Q: The target is PyrR, a bifunctional pyr operon regulator and uracil phosphoribosyltransferase from Pseudomonadota, or possibly one domain of it: MSDEKANDCPDEEANDCPDAEQTLERLAGLIRKRLSSDARNSDARKPAIVGIHSGGAWVARRLYDDFEKSFSRQGLGGLGFLSSAYHRDDYGHNAQRRGLSAIAKGATDLPFEVTGAHIILVDDVLYTGRTIRAALNELFDYGRPASVELAVLVDRGGRELPIHADHVGACIRLEPRQAIVLAQAGDGRLTLSKTEG

The starting binder is a nanobody: QVQLQESGGGLVQPGGSLRLSCAASGSISRIFVVGWYRQAPGKQRELVAAIVSNGETYYADSVKGRFTISRDNAKNTVYLQMNSLKPEDTAVYYCTAILKGGDPEYWGQGTQVTVSS

A model of the two together, with the target as the first chain:
Amino acid sequence: MSDEKANDCPDEEANDCPDAEQTLERLAGLIRKRLSSDARNSDARKPAIVGIHSGGAWVARRLYDDFEKSFSRQGLGGLGFLSSAYHRDDYGHNAQRRGLSAIAKGATDLPFEVTGAHIILVDDVLYTGRTIRAALNELFDYGRPASVELAVLVDRGGRELPIHADHVGACIRLEPRQAIVLAQAGDGRLTLSKTEG
Amino acid sequence: QVQLQESGGGLVQPGGSLRLSCAASGSISRIFVVGWYRQAPGKQRELVAAIVSNGETYYADSVKGRFTISRDNAKNTVYLQMNSLKPEDTAVYYCTAILKGGDPEYWGQGTQVTVSS
């Protein structure tokens, strides 16, 4: 019994919603290991972290801040964010209620040269893969990165596209009527909760 | 580190037009979003229009089809073209900017627009 086509899922306990902060620490560790394994990267462009709004942006911000402390500012090529099509459709409604900052928080912001970049694309929950496909389309409107790898806080299964994450904080198996939702508290702490349909 | 200077306000008759300008100086390469707010006496300030560095725009429902926001990168200036003006558009208009990385909002001094017979 030697082969198992595993999801490389770190968690076998499907009933409990994983703790968001512990999962973030696990994800950060995986990416830190990946960054450290770039043994000959002194002349290469350092990877940039790009979060997909909204939840992926929160995760990306936390990872970026953590890595700047660990690797100094010389270890990363930047922090950016991508909007999704659904997020853009809500701008008008939310901006009337929340002002200019709502537009800024949901808009694409890539403050570095995309062409030739190595990008770690970050999302909170990987489900069908459709959000990732849309984010890749938007990213390539800004240039042609040298590479893109995917990091997600949670992989919930249910793929409809051939899209996999290179780094996964936690795996959970959900029924199609269930969802897992990332939230950010006022103090910046992240929480995960499971909802039923 | 960003200064915003509005101009172009004034008195205009209903149905008329004005173009507001917001000239930016300082760390202008870091500007991410520019918007126009307005505040009428006794009313809450409201966002009227915005333009993101990638060219995307937003308009409040009350001005859609009448107002157009645009950017001239050579002059570091954002414009608000206001057509078919109504007395309800009377307000102080403020230019506002948010920098990349989520820095605080920067505000201009405001310019008065008065639509009156």

Where do they meet?

A: The binder's V33, Y37, L47, T96 and I98 gather around the target's helical L100, and Y37 hydrogen-bonds to its backbone. Binder F32 lies against target A104 and the loop residues A107, T108 and D109. All structures and binding changes here are computed, and none is confirmed by measurement. Numbering runs sequentially along each chain, with no antibody scheme, and mutations are always in the binder.

Q: The first mutant combines K100I and G102S in CDR3. Is it true that it and the starting design bind about equally?

A: False; it is predicted to bind better and becomes the best design so far. Binder K100 lay against target D109, whereas I100 meets the ring of target F81, a natural partner for a hydrocarbon side chain, and forms a backbone hydrogen bond to target R61. G102 had no lasting contact; S102 grazes target W58 and Q184. Binder F32 also reaches target H53, while binder S53 and N54 gain hydrogen bonds to target D109 and the T108 backbone, respectively. Neither mutation can be credited alone.

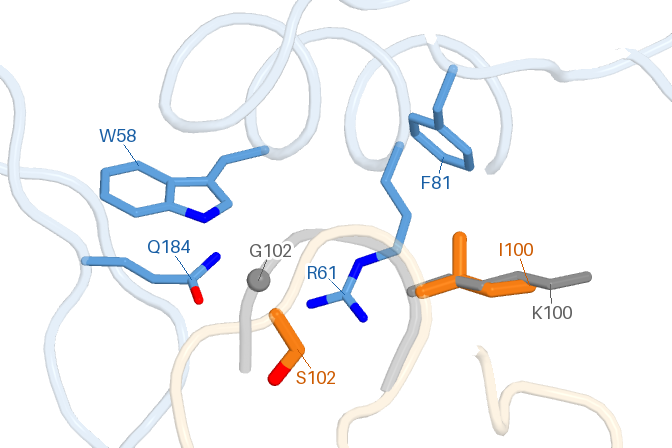
K100I and G102S near target W58, R61, F81 and Q184, with the old binder laid onto the new pose, old side chains gray, new ones orange and target residues blue. Each close-up shows one of several predicted models, with close polar atoms joined by dashes; a bond that most other predictions lack is treated as absent in the text.

Q: How does N54G, in CDR2, affect the favourability of binding?

A: It is predicted to go down. Glycine has no side chain to replace N54's hydrogen bond to the target's T108 backbone, and may also loosen the loop. The mutant has no reliable pose, so both explanations are inferences.

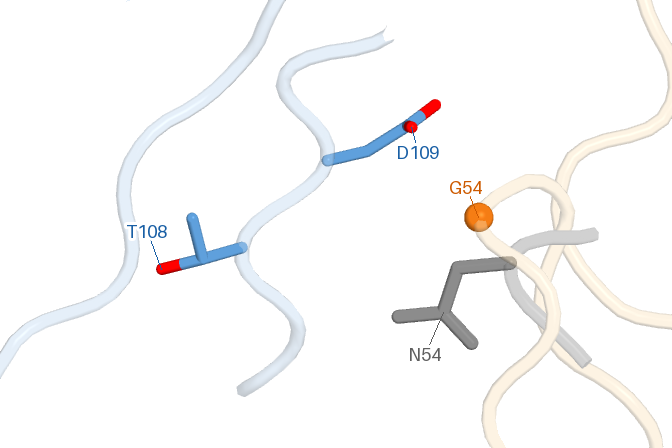
N54G beside target T108 and D109.

Q: Should G35P, in CDR1, count as a gain-of-binding mutation?

A: No, a large loss is predicted. G35 only brushes target L100, and the mutant cannot be placed with confidence. Proline restricts the backbone and removes an amide hydrogen, so it may disturb the nanobody's fold beneath the interface.

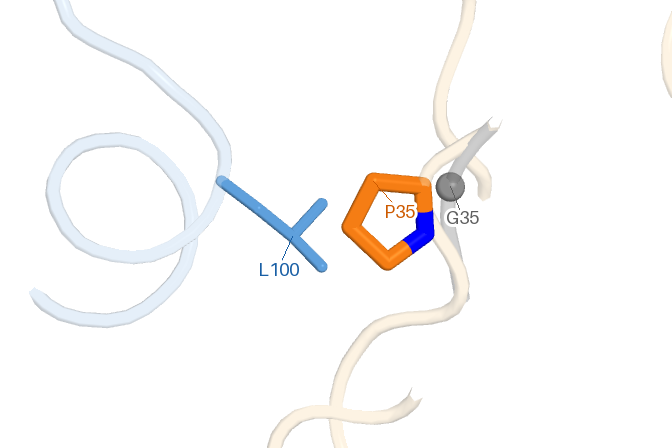
G35P near target L100, overlaid on the earlier pose.

Q: Take F32R in CDR1 with G101Y in CDR3. True or false: this mutant roughly matches the best design so far?

A: False; its predicted binding is worse, with no dependable pose. Arginine replaces a ring that rested on target H53, A104, A107 and D109. Tyrosine adds bulk where glycine skimmed target A57, W58, R61, F81 and Q184. Lost packing or crowding could each be responsible.

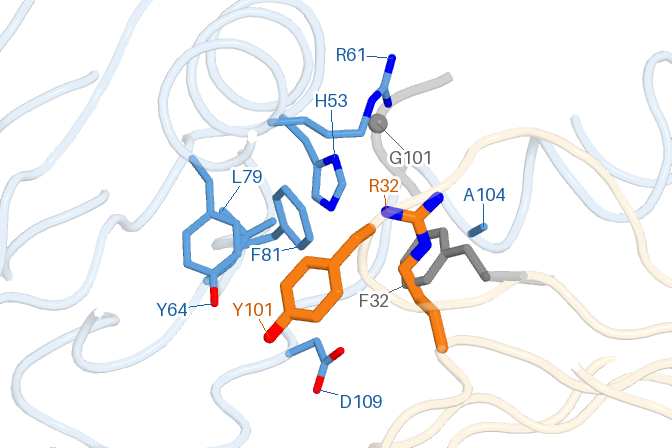
F32R and G101Y among target H53, R61, F81, A104 and D109.

Q: What happens to binding with V33I in CDR1 plus N54G?

A: It becomes less favourable in the prediction, and the pose is uncertain. Isoleucine enlarges a valine that sat against target L100 and A104, while glycine again removes the bond to target T108. N54G is already unfavourable alone, so this says little about V33I.

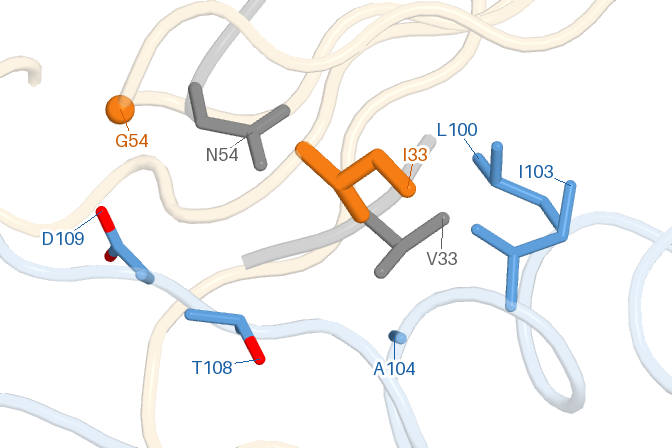
V33I and N54G with target L100, A104, T108 and D109.

Q: Does S53K, in CDR2, gain binding?

A: No, it is expected to lose binding. Serine hydrogen-bonded to target D109. Lysine could in principle pair with that acid, but no trustworthy pose emerges. Its long, charged side chain may fit poorly at such close range.

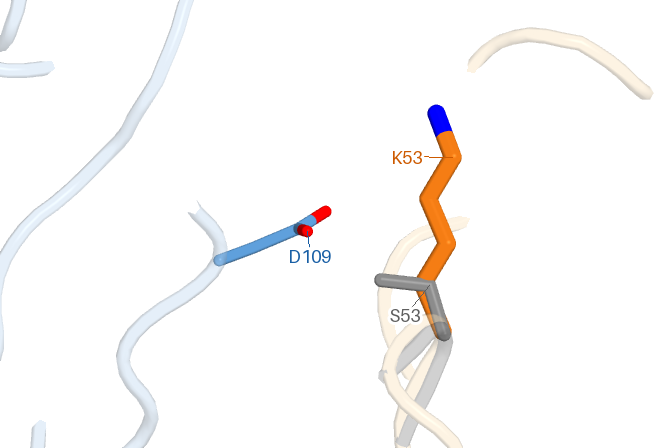
S53K beside target D109, overlaid on the earlier pose.

Q: Suppose I claim that G101L leaves binding about the same. Is that true?

A: No; the mutant is modelled as binding worse, without a settled pose. The glycine lies lightly against target A57, W58, R61, F81 and Q184. Leucine might seem suited to the aromatic neighbours, but there may be too little room, or the loop may need glycine's flexibility.

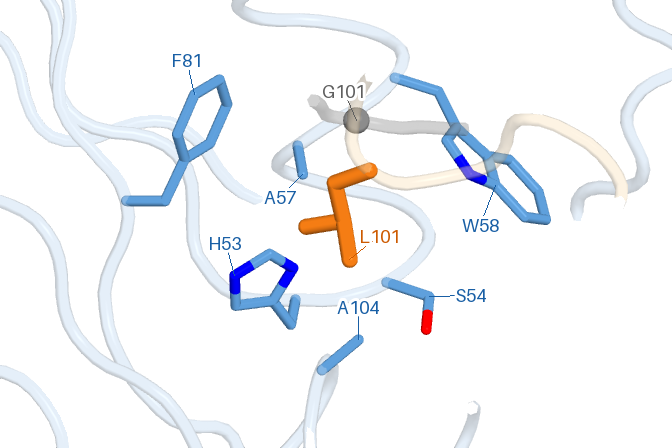
G101L near target A57, W58 and F81, overlaid on the earlier pose.

Q: How does binding respond to G35I together with G101D?

A: Its predicted favourability falls sharply, and the mutant has no convincing placement. Both mutations fill spaces left by glycines, G35 beside target L100 and G101 beside target W58, R61 and F81. Crowding at either could outweigh any attraction between aspartate and R61, but their effects cannot be separated.

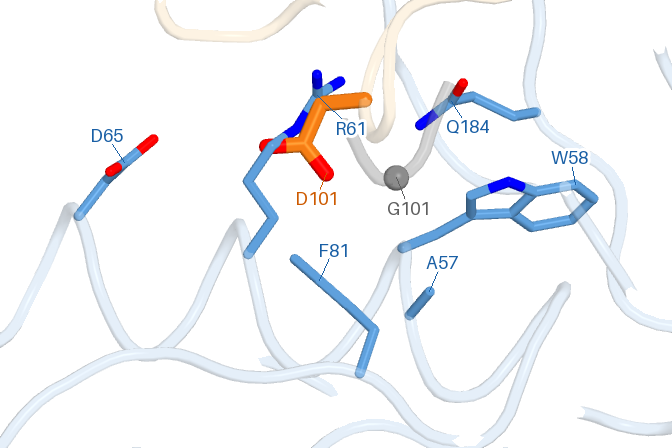
G101D near target W58, R61, F81 and Q184, overlaid on the earlier pose.

Q: Is F32N with A50L, in CDR1 and CDR2, a gain-of-binding mutant?

A: No, computed binding weakens and the pose is unresolved. Small, polar asparagine probably cannot cover the target's H53, A104, A107 and D109 as phenylalanine did. A50 only grazed target L100 and I103, and leucine may crowd them. Either mutation could be at fault.

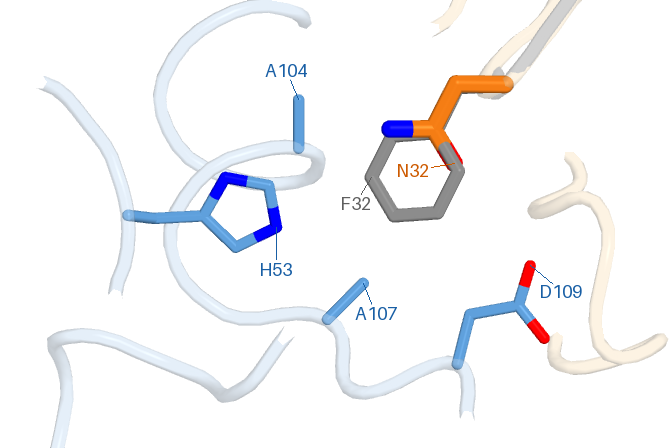
F32N near target H53, A104, A107 and D109, overlaid on the earlier pose.

Q: True or false: F32Y with I98L, in CDR3, binds about as well as the best design so far?

A: False; weaker binding is predicted, with no reliable pose. Tyrosine adds a hydroxyl to the ring lying against target H53 and A104. Leucine moves the branch of a side chain that rested on target L100, S101 and A104. Both changes are conservative, suggesting that at least one position needs a precise fit.

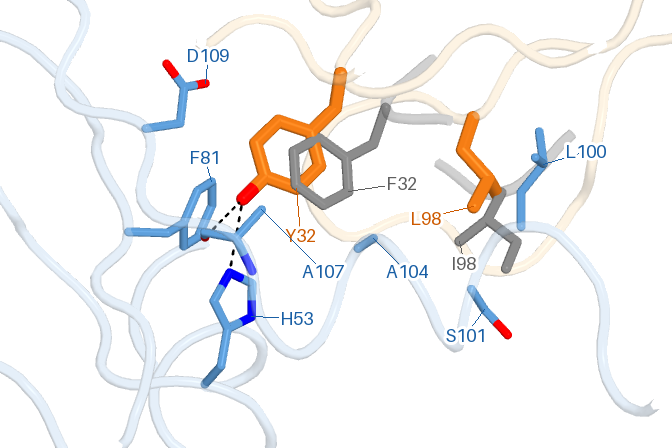
F32Y and I98L among target H53, L100, S101, A104 and D109.

Q: What does S53I do to the favourability of binding?

A: It goes up greatly in the prediction, making this the best design so far. Serine's hydrogen bond to target D109 gives way to isoleucine packing against the same residue. Binder F32 gains contact with target F81, while binder V33 loses target A104. An exposed hydrogen bond competes with water, so a compact, nonpolar cover may be worth more here, something charged lysine apparently does not supply.

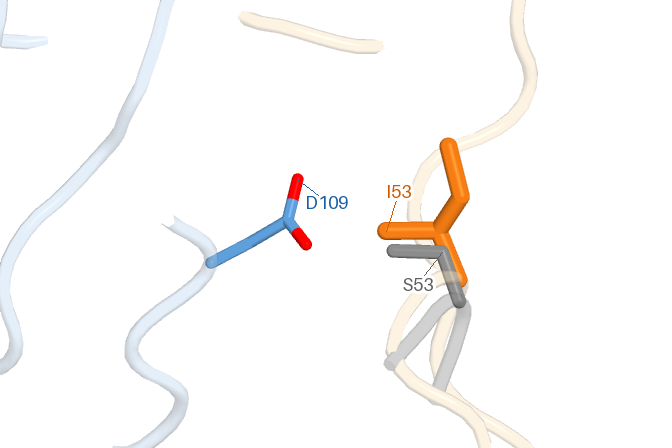
S53I beside target D109.

Q: Should D103K, in CDR3, be considered a gain of binding?

A: No, it is predicted to lose a great deal. Binder D103 nestles against target W58 and Q184, with a backbone hydrogen bond to Q184. Lysine could keep a backbone bond in principle, so its length or reversed charge is the likelier problem, though no firm pose is available to show this.

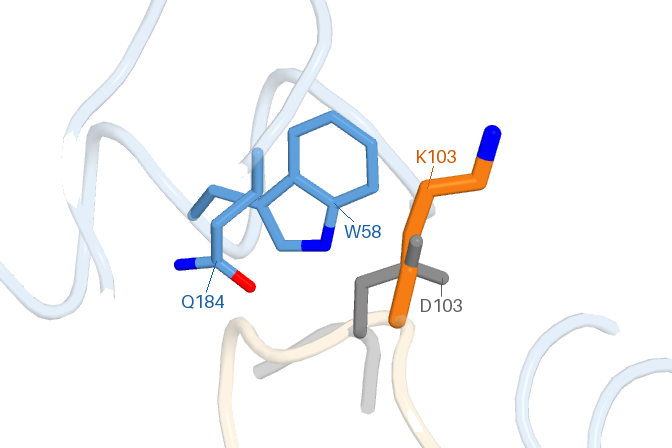
D103K near target W58 and Q184, overlaid on the earlier pose.

Q: Is it true that S29K in CDR1 with G101H leaves binding about equal?

A: No; predicted binding is far worse. Position 29 has no stable target contact either way. H101 brushes only target R61, giving up glycine's other neighbours, and the binder shifts. Its R30, V33 and Y58 gain target P111, A104 and G92, respectively, but its F32 loses target H53 and F81, and its I53 leaves target D109. Histidine is the likelier cause, although it is not tested alone.

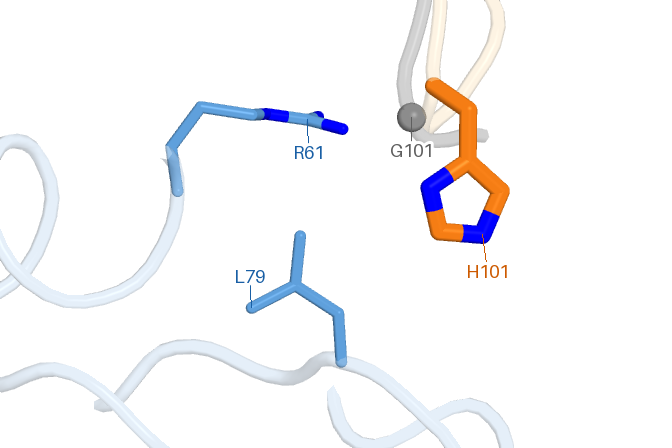
G101H near target R61 and L79, with the old binder laid onto the new pose.

Q: How is binding affected by A97S, in CDR3?

A: Its computed favourability drops steeply. Alanine and serine both just graze target L100, so the contacts do not explain the loss. The hydroxyl might unsettle the base of CDR3.

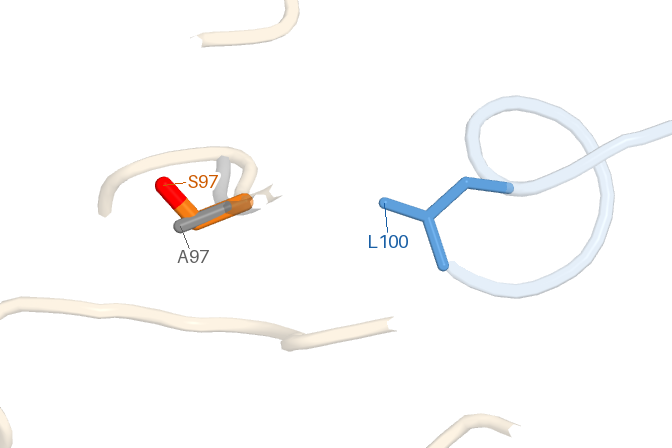
A97S near target L100.

Q: Does G101Y on its own gain binding?

A: No, a large loss is expected, and the pose is uncertain. A bulky ring replaces the glycine that skimmed target A57, W58, R61, F81 and Q184. Like leucine, tyrosine is unfavourable by itself, which supports a need for minimal size or backbone flexibility here.

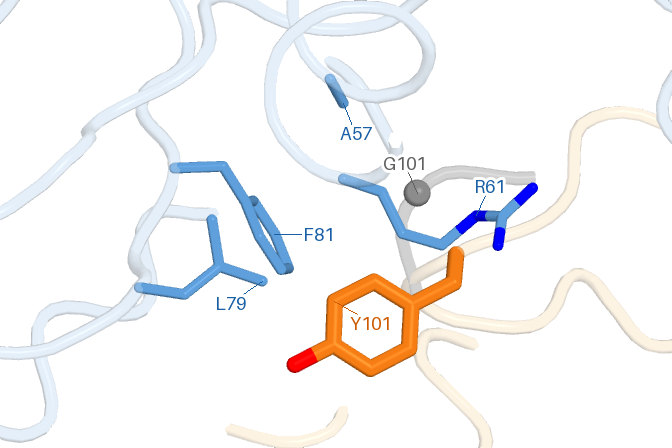
G101Y among target A57, R61, L79 and F81.

Q: Which design is best overall?

A: The one carrying S53I, K100I and G102S. It is predicted to bind far better than the start, with a confidently modelled interface. Its sequence is: QVQLQESGGGLVQPGGSLRLSCAASGSISRIFVVGWYRQAPGKQRELVAAIVINGETYYADSVKGRFTISRDNAKNTVYLQMNSLKPEDTAVYYCTAILIGSDPEYWGQGTQVTVSS

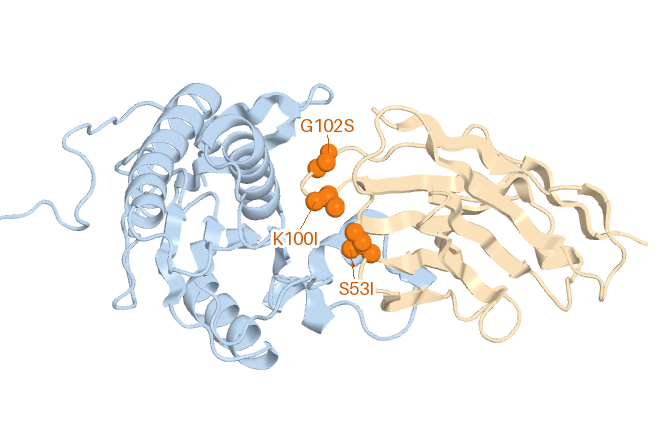
The whole final complex, with the target pale blue, the binder pale orange and side chains that differ from the start as orange spheres.

Q: What does this target want from a binder?

A: The predictions favor a largely nonpolar cradle for target L100, made by binder V33, Y37, L47, T96 and I98, with Y37 also bonding to its backbone. They favor phenylalanine at binder 32, spanning target H53, F81, A104, A107 and D109, although its replacements all come with other mutations. At the target's T108–D109 loop, they prefer isoleucine at binder 53 for packing and asparagine at 54 for hydrogen bonding. In CDR3, they favor I100 against target F81, introduced together with S102, and D103 against target W58 and Q184.

They argue for keeping glycine at binder 35 and 101 and alanine at 97, despite their light contacts. Avoid proline at 35, bulk at 101, serine at 97, glycine at 54 and lysine at 53 or 103. Binder R30 remains near the like-charged target R61, a possible liability that no mutant tests.